# Minibinder variants against an Asp23/Gls24 family protein

The target was an Asp23/Gls24 family envelope stress response protein from Actinomadura.

Target sequence: MATSLADRIAEAALACPDVTELTAGPRGRVMTRRAGPPLTGVTVGDGEIEVGVVVRYGRPLPEIAEDVRRLIRPLTGDRVIHILIADLADR

Starting binder: QPPLPEGSVILEFDLRNVKGKKLKRPYVVSIYFLKGIKISKEEALKRAREKLKREGVSEEDIELILEAVEEIIKLAGEPPDNLLIDVEENIN

Predicted structure:
């Protein structure tokens, strides 16, 4: 069965060691509709990707965001990638 | 939402309490780290204060919100340049 682009993006973001989970953000907007439950934490638009993450505190947050973007970039073509960090997991 | 250049990082947090004091309304704080735009932390905070005043937010809540924003910026580990701060009531 083919995995959707949004599912592949979600998997790639979770491969970042600093990311503990995906999140729809404080307004609940970052998600992808699909049959069954929506996929939380990824929005795929015509020219934009948005990924919402909860991260473990430790490294500067912009560094973590850049690593997540790097992991996702091969999947996204020329789309702009926005990284939303919406919470900090205690560690 | 401001248009975001590639490489932007958005920190977005639900804010309901600061240092044990409950805000009168819940807010969403969005902090944008923007390449190529140089806005200091001081200027970004000043703009956020002015917006909150225009929206009728109490002075007590404004001070608590801005204190929390400064803590979040400190935890993010980024220099204070290239910031935009937006604070909106959370209606969810």
């Amino acid at each position: 069965m083919a995995t959707s682009l949004a599912d592949r993006i979600a998997e790639a973001a979770l491969a970042c060691p600093d990311v503990t989970e995906l999140t729809a953000g404080p307004r609940g907007r970052v998600m992808t509709r699909r049959a069954g439950p929506p996929l939380t934490g990824v929005t795929v638009g015509d020219g934009e990707i948005e990924v919402g993450v909860v991260v473990r505190y430790g490294r500067p947050l912009p560094e973590i965001a850049e690593d997540v973007r790097r992991l996702i970039r091969p999947l996204t073509g020329d789309r702009v990638i926005h990284i939303l960090i919406a919470d900090l997991a205690d560690r | 939402q401001p248009p975001l250049p590639e490489g932007s990082v958005i920190l977005e947090f639900d804010l309901r309490n600061v240092k044990g004091k409950k805000l009168k309304r819940p807010y969403v704080v969005s902090i944008y780290f923007l390449k190529g735009i140089k806005i200091s932390k001081e200027e970004a905070l000043k703009r956020a204060r002015e917006k909150l005043k225009r929206e009728g937010v109490s002075e007590e809540d404004i001070e608590l919100i801005l204190e929390a924003v400064e803590e979040i910026i400190k935890l993010a580990g980024e220099p204070p340049d290239n910031l935009l701060i937006d604070v909106e009531e959370n209606i969810n």

All structures and binding outcomes described here were predicted by computer, and none was measured.

## K35M

The first candidate put methionine at the binder's Lys35, a loop residue that only grazed target Glu66. Modeling suggested that the binder retained its affinity, and the swap was not kept. Met35 found no lasting partner, so this position probably contributed little.

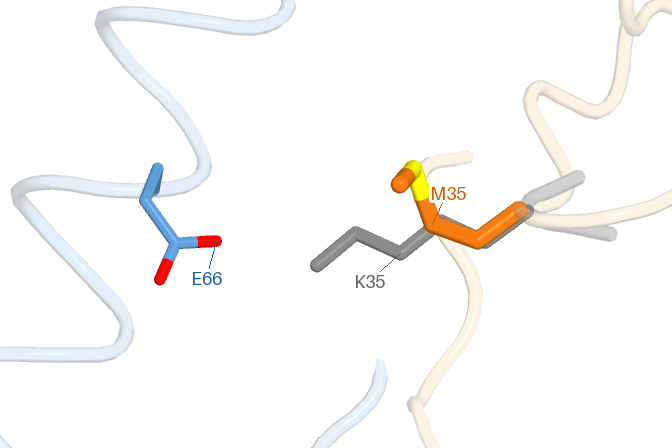
K35M beside target Glu66, with the old side chain in gray, the new one in orange and the target residue in blue. Only one of the repeated predictions is pictured each time, with dashes for its possible hydrogen bonds; only those that persist from model to model count as bonds in the text.

## E6W

Binder Glu6, in a loop, formed a salt bridge with target Arg73. Once tryptophan replaced it, the predicted interaction was preserved, and the parent sequence stayed unchanged. Trp6 lay against target Arg69. Binder Ser8 gained a backbone hydrogen bond with target Ile83, while binder Leu4 left target His82. These gains and losses may have canceled out.

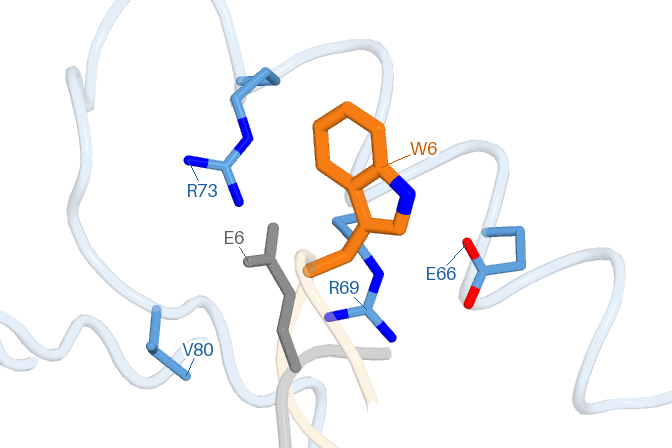
E6W with target Glu66, Arg69, Arg73 and Val80.

## P5N

Asparagine replaced the binder's Pro5, a loop residue in faint contact with target His82. The change was predicted to help binding and entered the parent sequence. Asn5 made no stable contact itself, but the backbone of binder Ser8 gained hydrogen bonds to target His82 and Ile83 while losing one to Arg69. Binder Leu4 also stopped resting on His82. Removing the rigid proline may have let the adjoining strand align better with the target's strand.

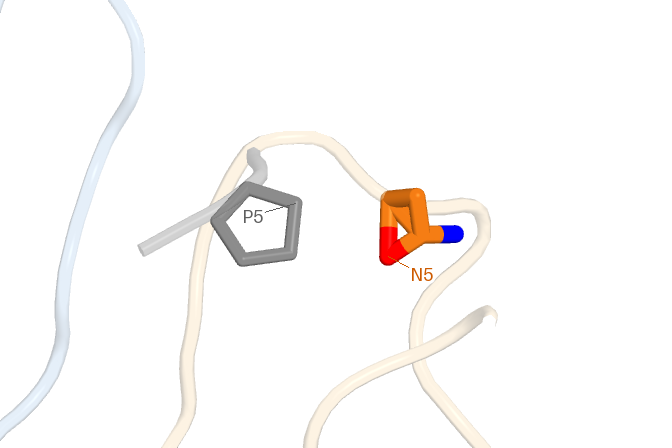
P5N, with the previous binder overlaid on the new pose.

## A76G

Ala76, in the binder's second helix, shared a backbone hydrogen bond with target Leu61. Modeling suggested that the binder gained affinity upon the swap to glycine, which was carried forward. Gly76 only brushed target Pro60 and Pro62, while binder Leu75 took over the bond to Leu61 and nestled against it. The smaller, more flexible glycine perhaps allowed the helix to settle more comfortably.

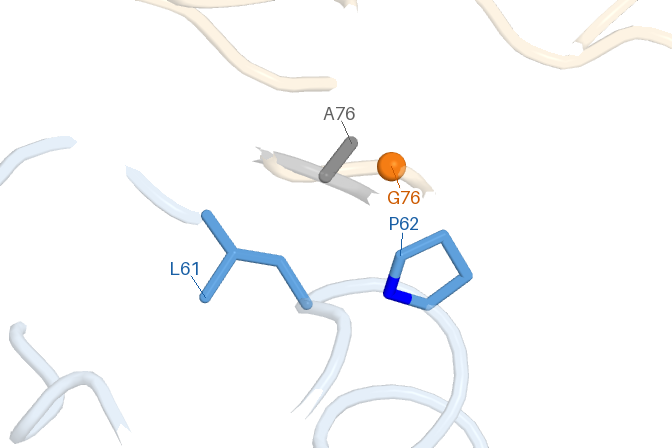
A76G near target Leu61 and Pro62.

## G7D

The binder's loop residue Gly7 made only glancing contact with target Arg69, Val80, Ile81 and His82. Once it became aspartate, the computed interaction was strengthened, and the swap joined the parent sequence. Asp7 formed salt bridges with target Arg69 and Arg73, leaned on Arg69 and hydrogen-bonded to the Ile81 backbone. Binder Ser8 traded its backbone bond to His82 for one with Ile81. Placing a negative charge beside the arginines likely explained the gain.

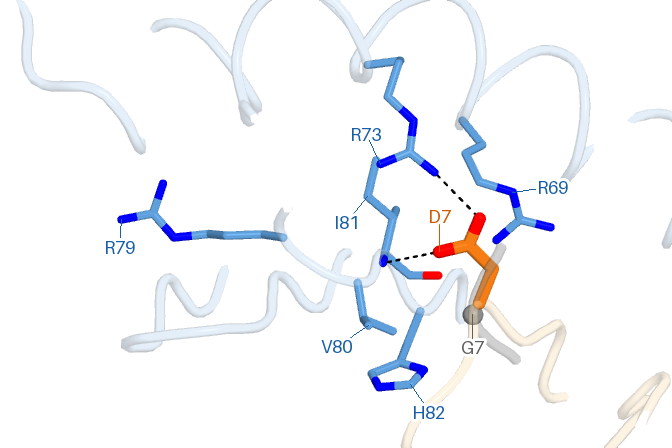
G7D among target Arg69, Arg73, Arg79, Val80, Ile81 and His82.

## I10K

This candidate placed lysine at Ile10, in the binder's first strand, which paired with the backbone of target Ile83 and Ile85 and rested on Leu84. The change was predicted to hurt binding and was dropped. Lys10 kept those contacts, and binder Phe33 reached target Pro62, so the contacts alone did not explain the loss. A flexible, charged side chain may have covered Leu84 less well than isoleucine.

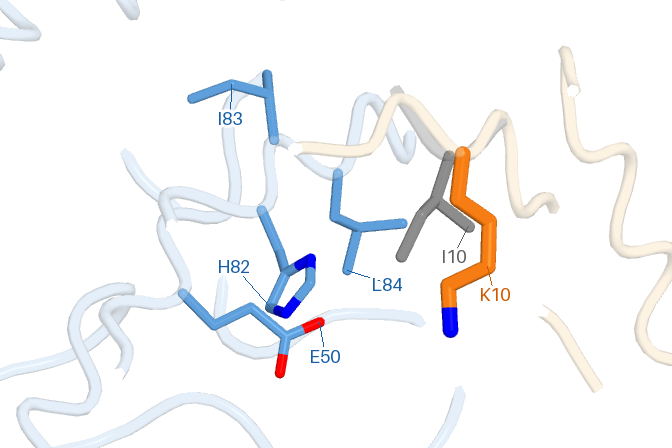
I10K with target Glu50, His82, Ile83 and Leu84.

## I10F

The same binder Ile10, lying over target Leu84, was next changed to phenylalanine. Modeling suggested that the binder lost affinity, so isoleucine stayed. Phe10 preserved the backbone pairing and touched both Ile83 and Leu84 of the target, and binder Phe33 again met target Pro62. Despite the added contact, the ring possibly fitted less well than a compact, strand-favoring isoleucine.

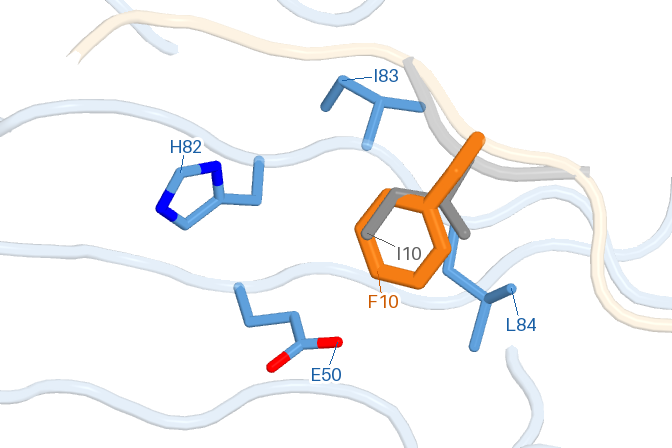
I10F with target Glu50, His82, Ile83 and Leu84.

## E12A

Glu12, in the binder's first strand, lay against target Pro26 and Leu84 and paired with the Ile85 backbone. Once it was trimmed to alanine, the predicted interaction stayed about level with that of the parent sequence, which was retained. Ala12 kept all these contacts, suggesting that the acid group was dispensable.

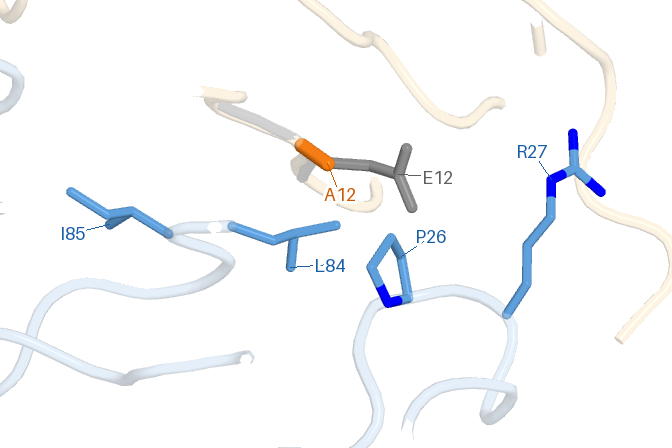
E12A with target Pro26, Arg27, Leu84 and Ile85.

## E88D

Aspartate replaced Glu88, which reached from the binder's third strand to form a salt bridge with target Arg27. The change was computed to be neutral for binding and was not adopted. Asp88 made the same bridge, so the shorter acid apparently served equally well.

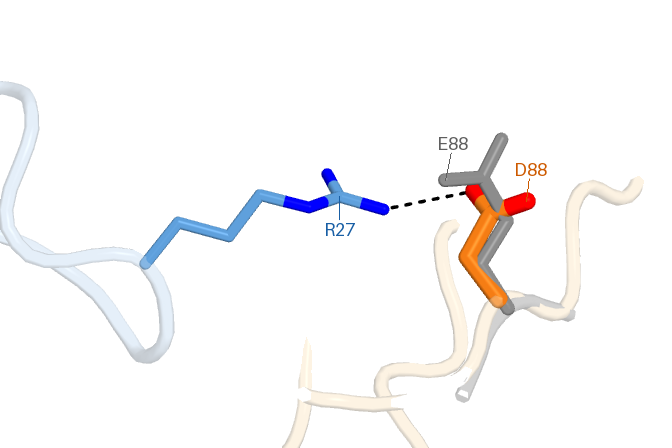
E88D beside target Arg27.

## I10N

This candidate put asparagine in place of binder Ile10, the strand residue covering target Leu84. Modeling suggested a large loss of affinity, and the swap was discarded. Asn10 still paired with the backbone of target Ile83 and Ile85 but no longer packed against Leu84. Lysine and phenylalanine had kept that contact and cost less, which pointed to the value of nonpolar packing here.

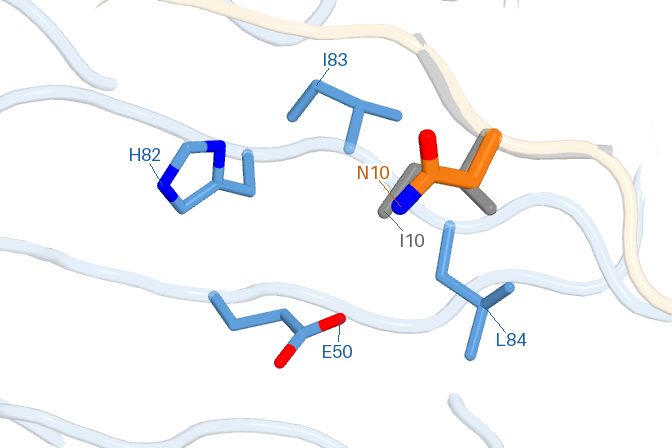
I10N with target Glu50, His82, Ile83 and Leu84.

## E88L

Binder Glu88, the salt-bridge partner of target Arg27, was changed to leucine. Once the swap was made, the modeled interaction was undermined, so glutamate remained. The leucine touched Arg27 but could not pair with its charge. Either the missing bridge or a greasy group beside the arginine could have been responsible.

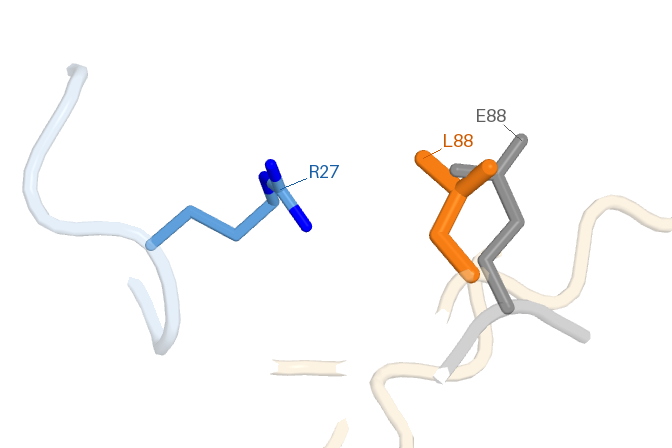
E88L beside target Arg27.

## V28Q

Glutamine replaced Val28, which sat in the binder's second strand against target Pro26 and Arg27. The change was predicted to hurt binding severely and was not kept. Gln28 held both contacts and added a hydrogen bond to Arg27, but binder Phe13 lost touch with target Asp87. The longer, polar side chain probably disturbed a snug fit against this target loop.

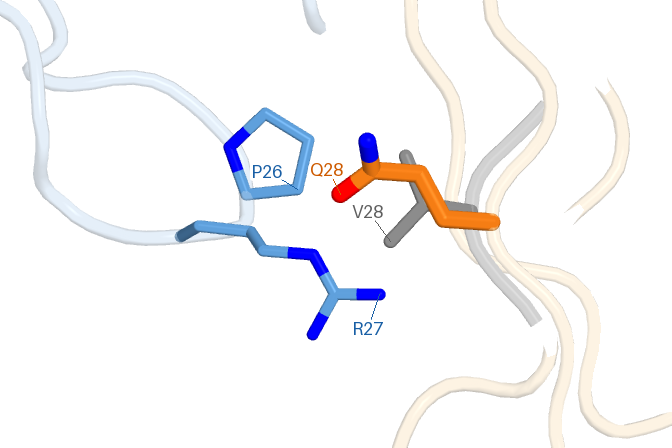
V28Q with target Pro26 and Arg27.

## S8E

Ser8, in the binder's first strand, hydrogen-bonded to target His82 and, through its backbone, to Arg69, Ile81 and Ile83. Modeling suggested that the binder lost affinity with glutamate here, and serine stayed. Glu8 lay against His82, which now bonded to the binder backbone at Glu8 and Leu4. The serine's own bond to His82 and the pairing with Ile81 were gone, perhaps because the larger residue crowded the strands.

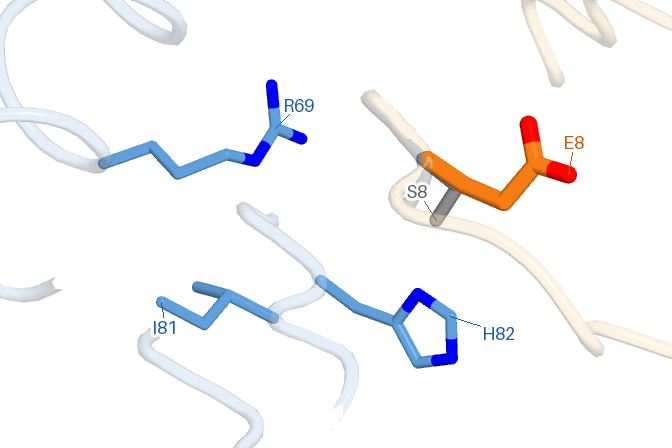
S8E with target Arg69, Ile81 and His82.

## E78V

In the parent sequence, the binder's loop residue Glu78 had no persistent contact with the target. Once it became valine, the predicted interaction was strengthened, and the swap was carried forward. Val78 and binder Phe33 both packed against target Pro62. The backbones of binder Leu4 and Leu75 gained bonds to target His82 and Tyr57, respectively, although Leu75 let go of target Leu61. A small nonpolar group likely suited the proline ring better than an acid did.

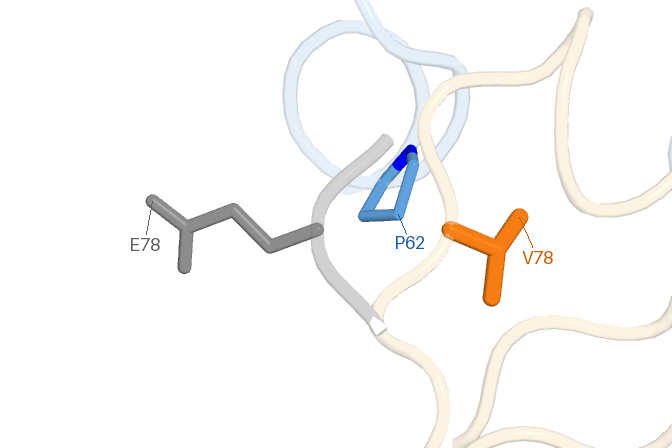
E78V near target Pro62, with the previous binder overlaid on the new pose.

## E88G

Glycine replaced binder Glu88, which was still bridged to target Arg27. The change was predicted to be neutral for binding, leaving the parent sequence as it was. Gly88 hardly reached Arg27. The bridge therefore seemed optional, and leucine's earlier penalty more plausibly came from its nonpolar bulk.

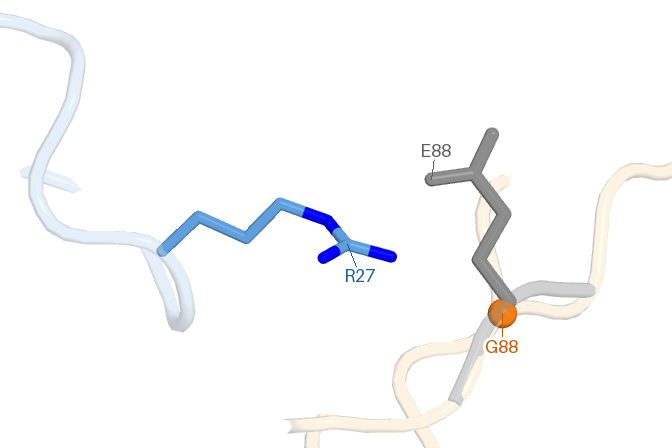
E88G beside target Arg27.

## E12L

Binder Glu12 now formed a salt bridge with target Arg29, alongside its contacts with Pro26, Leu84 and Ile85. Modeling suggested that affinity fell sharply upon the swap to leucine, which was rejected. Leu12 kept Pro26 and the Ile85 pairing but lost Arg29 and Leu84, and binder Leu4 lost its bond to target His82. Because alanine had been tolerated in an earlier parent sequence, a poor fit of the branched side chain seemed likelier than charge loss alone.

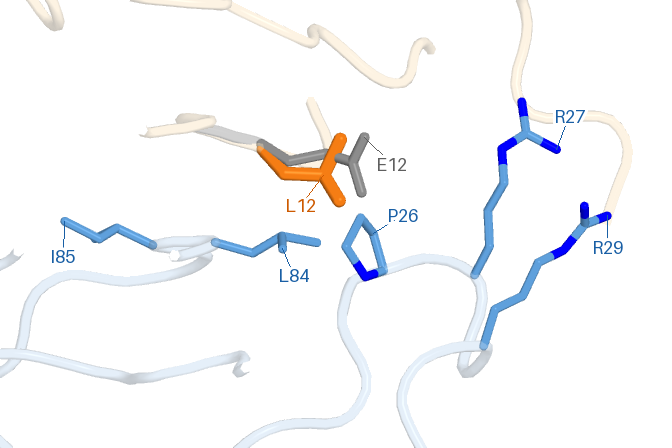
E12L with target Pro26, Arg27, Arg29, Leu84 and Ile85.

## P5N, G7D, A76G and E78V together

The best candidate carried these four swaps. Its interface was modeled with confidence, and it was predicted to bind far better than the starting binder.

Final binder: QPPLNEDSVILEFDLRNVKGKKLKRPYVVSIYFLKGIKISKEEALKRAREKLKREGVSEEDIELILEAVEEIIKLGGVPPDNLLIDVEENIN

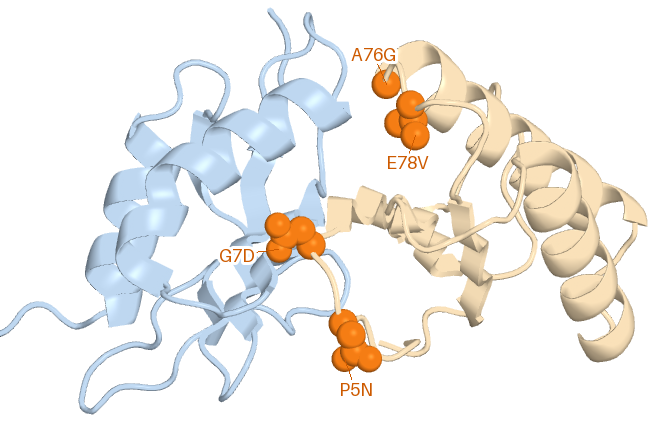
The final complex, with the target in pale blue, the binder in pale orange and side chains that differ from the start as orange spheres.

## What the target wanted from a binder

The predictions favored a binder strand whose positions 8, 10 and 12 paired with the backbone of target Ile81, Ile83 and Ile85. They preferred a small polar serine at 8, isoleucine at 10 over target Leu84, and glutamate or alanine at 12. Binder Val9, Leu11 and Phe13 added nonpolar packing but were never varied.

Around that strand, the models favored an acid at binder position 7 facing target Arg69 and Arg73, and compact valines at 28 and 78 against target Pro26 and Pro62. Asparagine at 5 and glycine at 76 appeared to help through backbone adjustments.

The swaps to avoid, by these predictions, were lysine, phenylalanine and especially asparagine at binder position 10, longer polar side chains at 8 and 28, and leucine at 12 or 88, next to the target's arginines.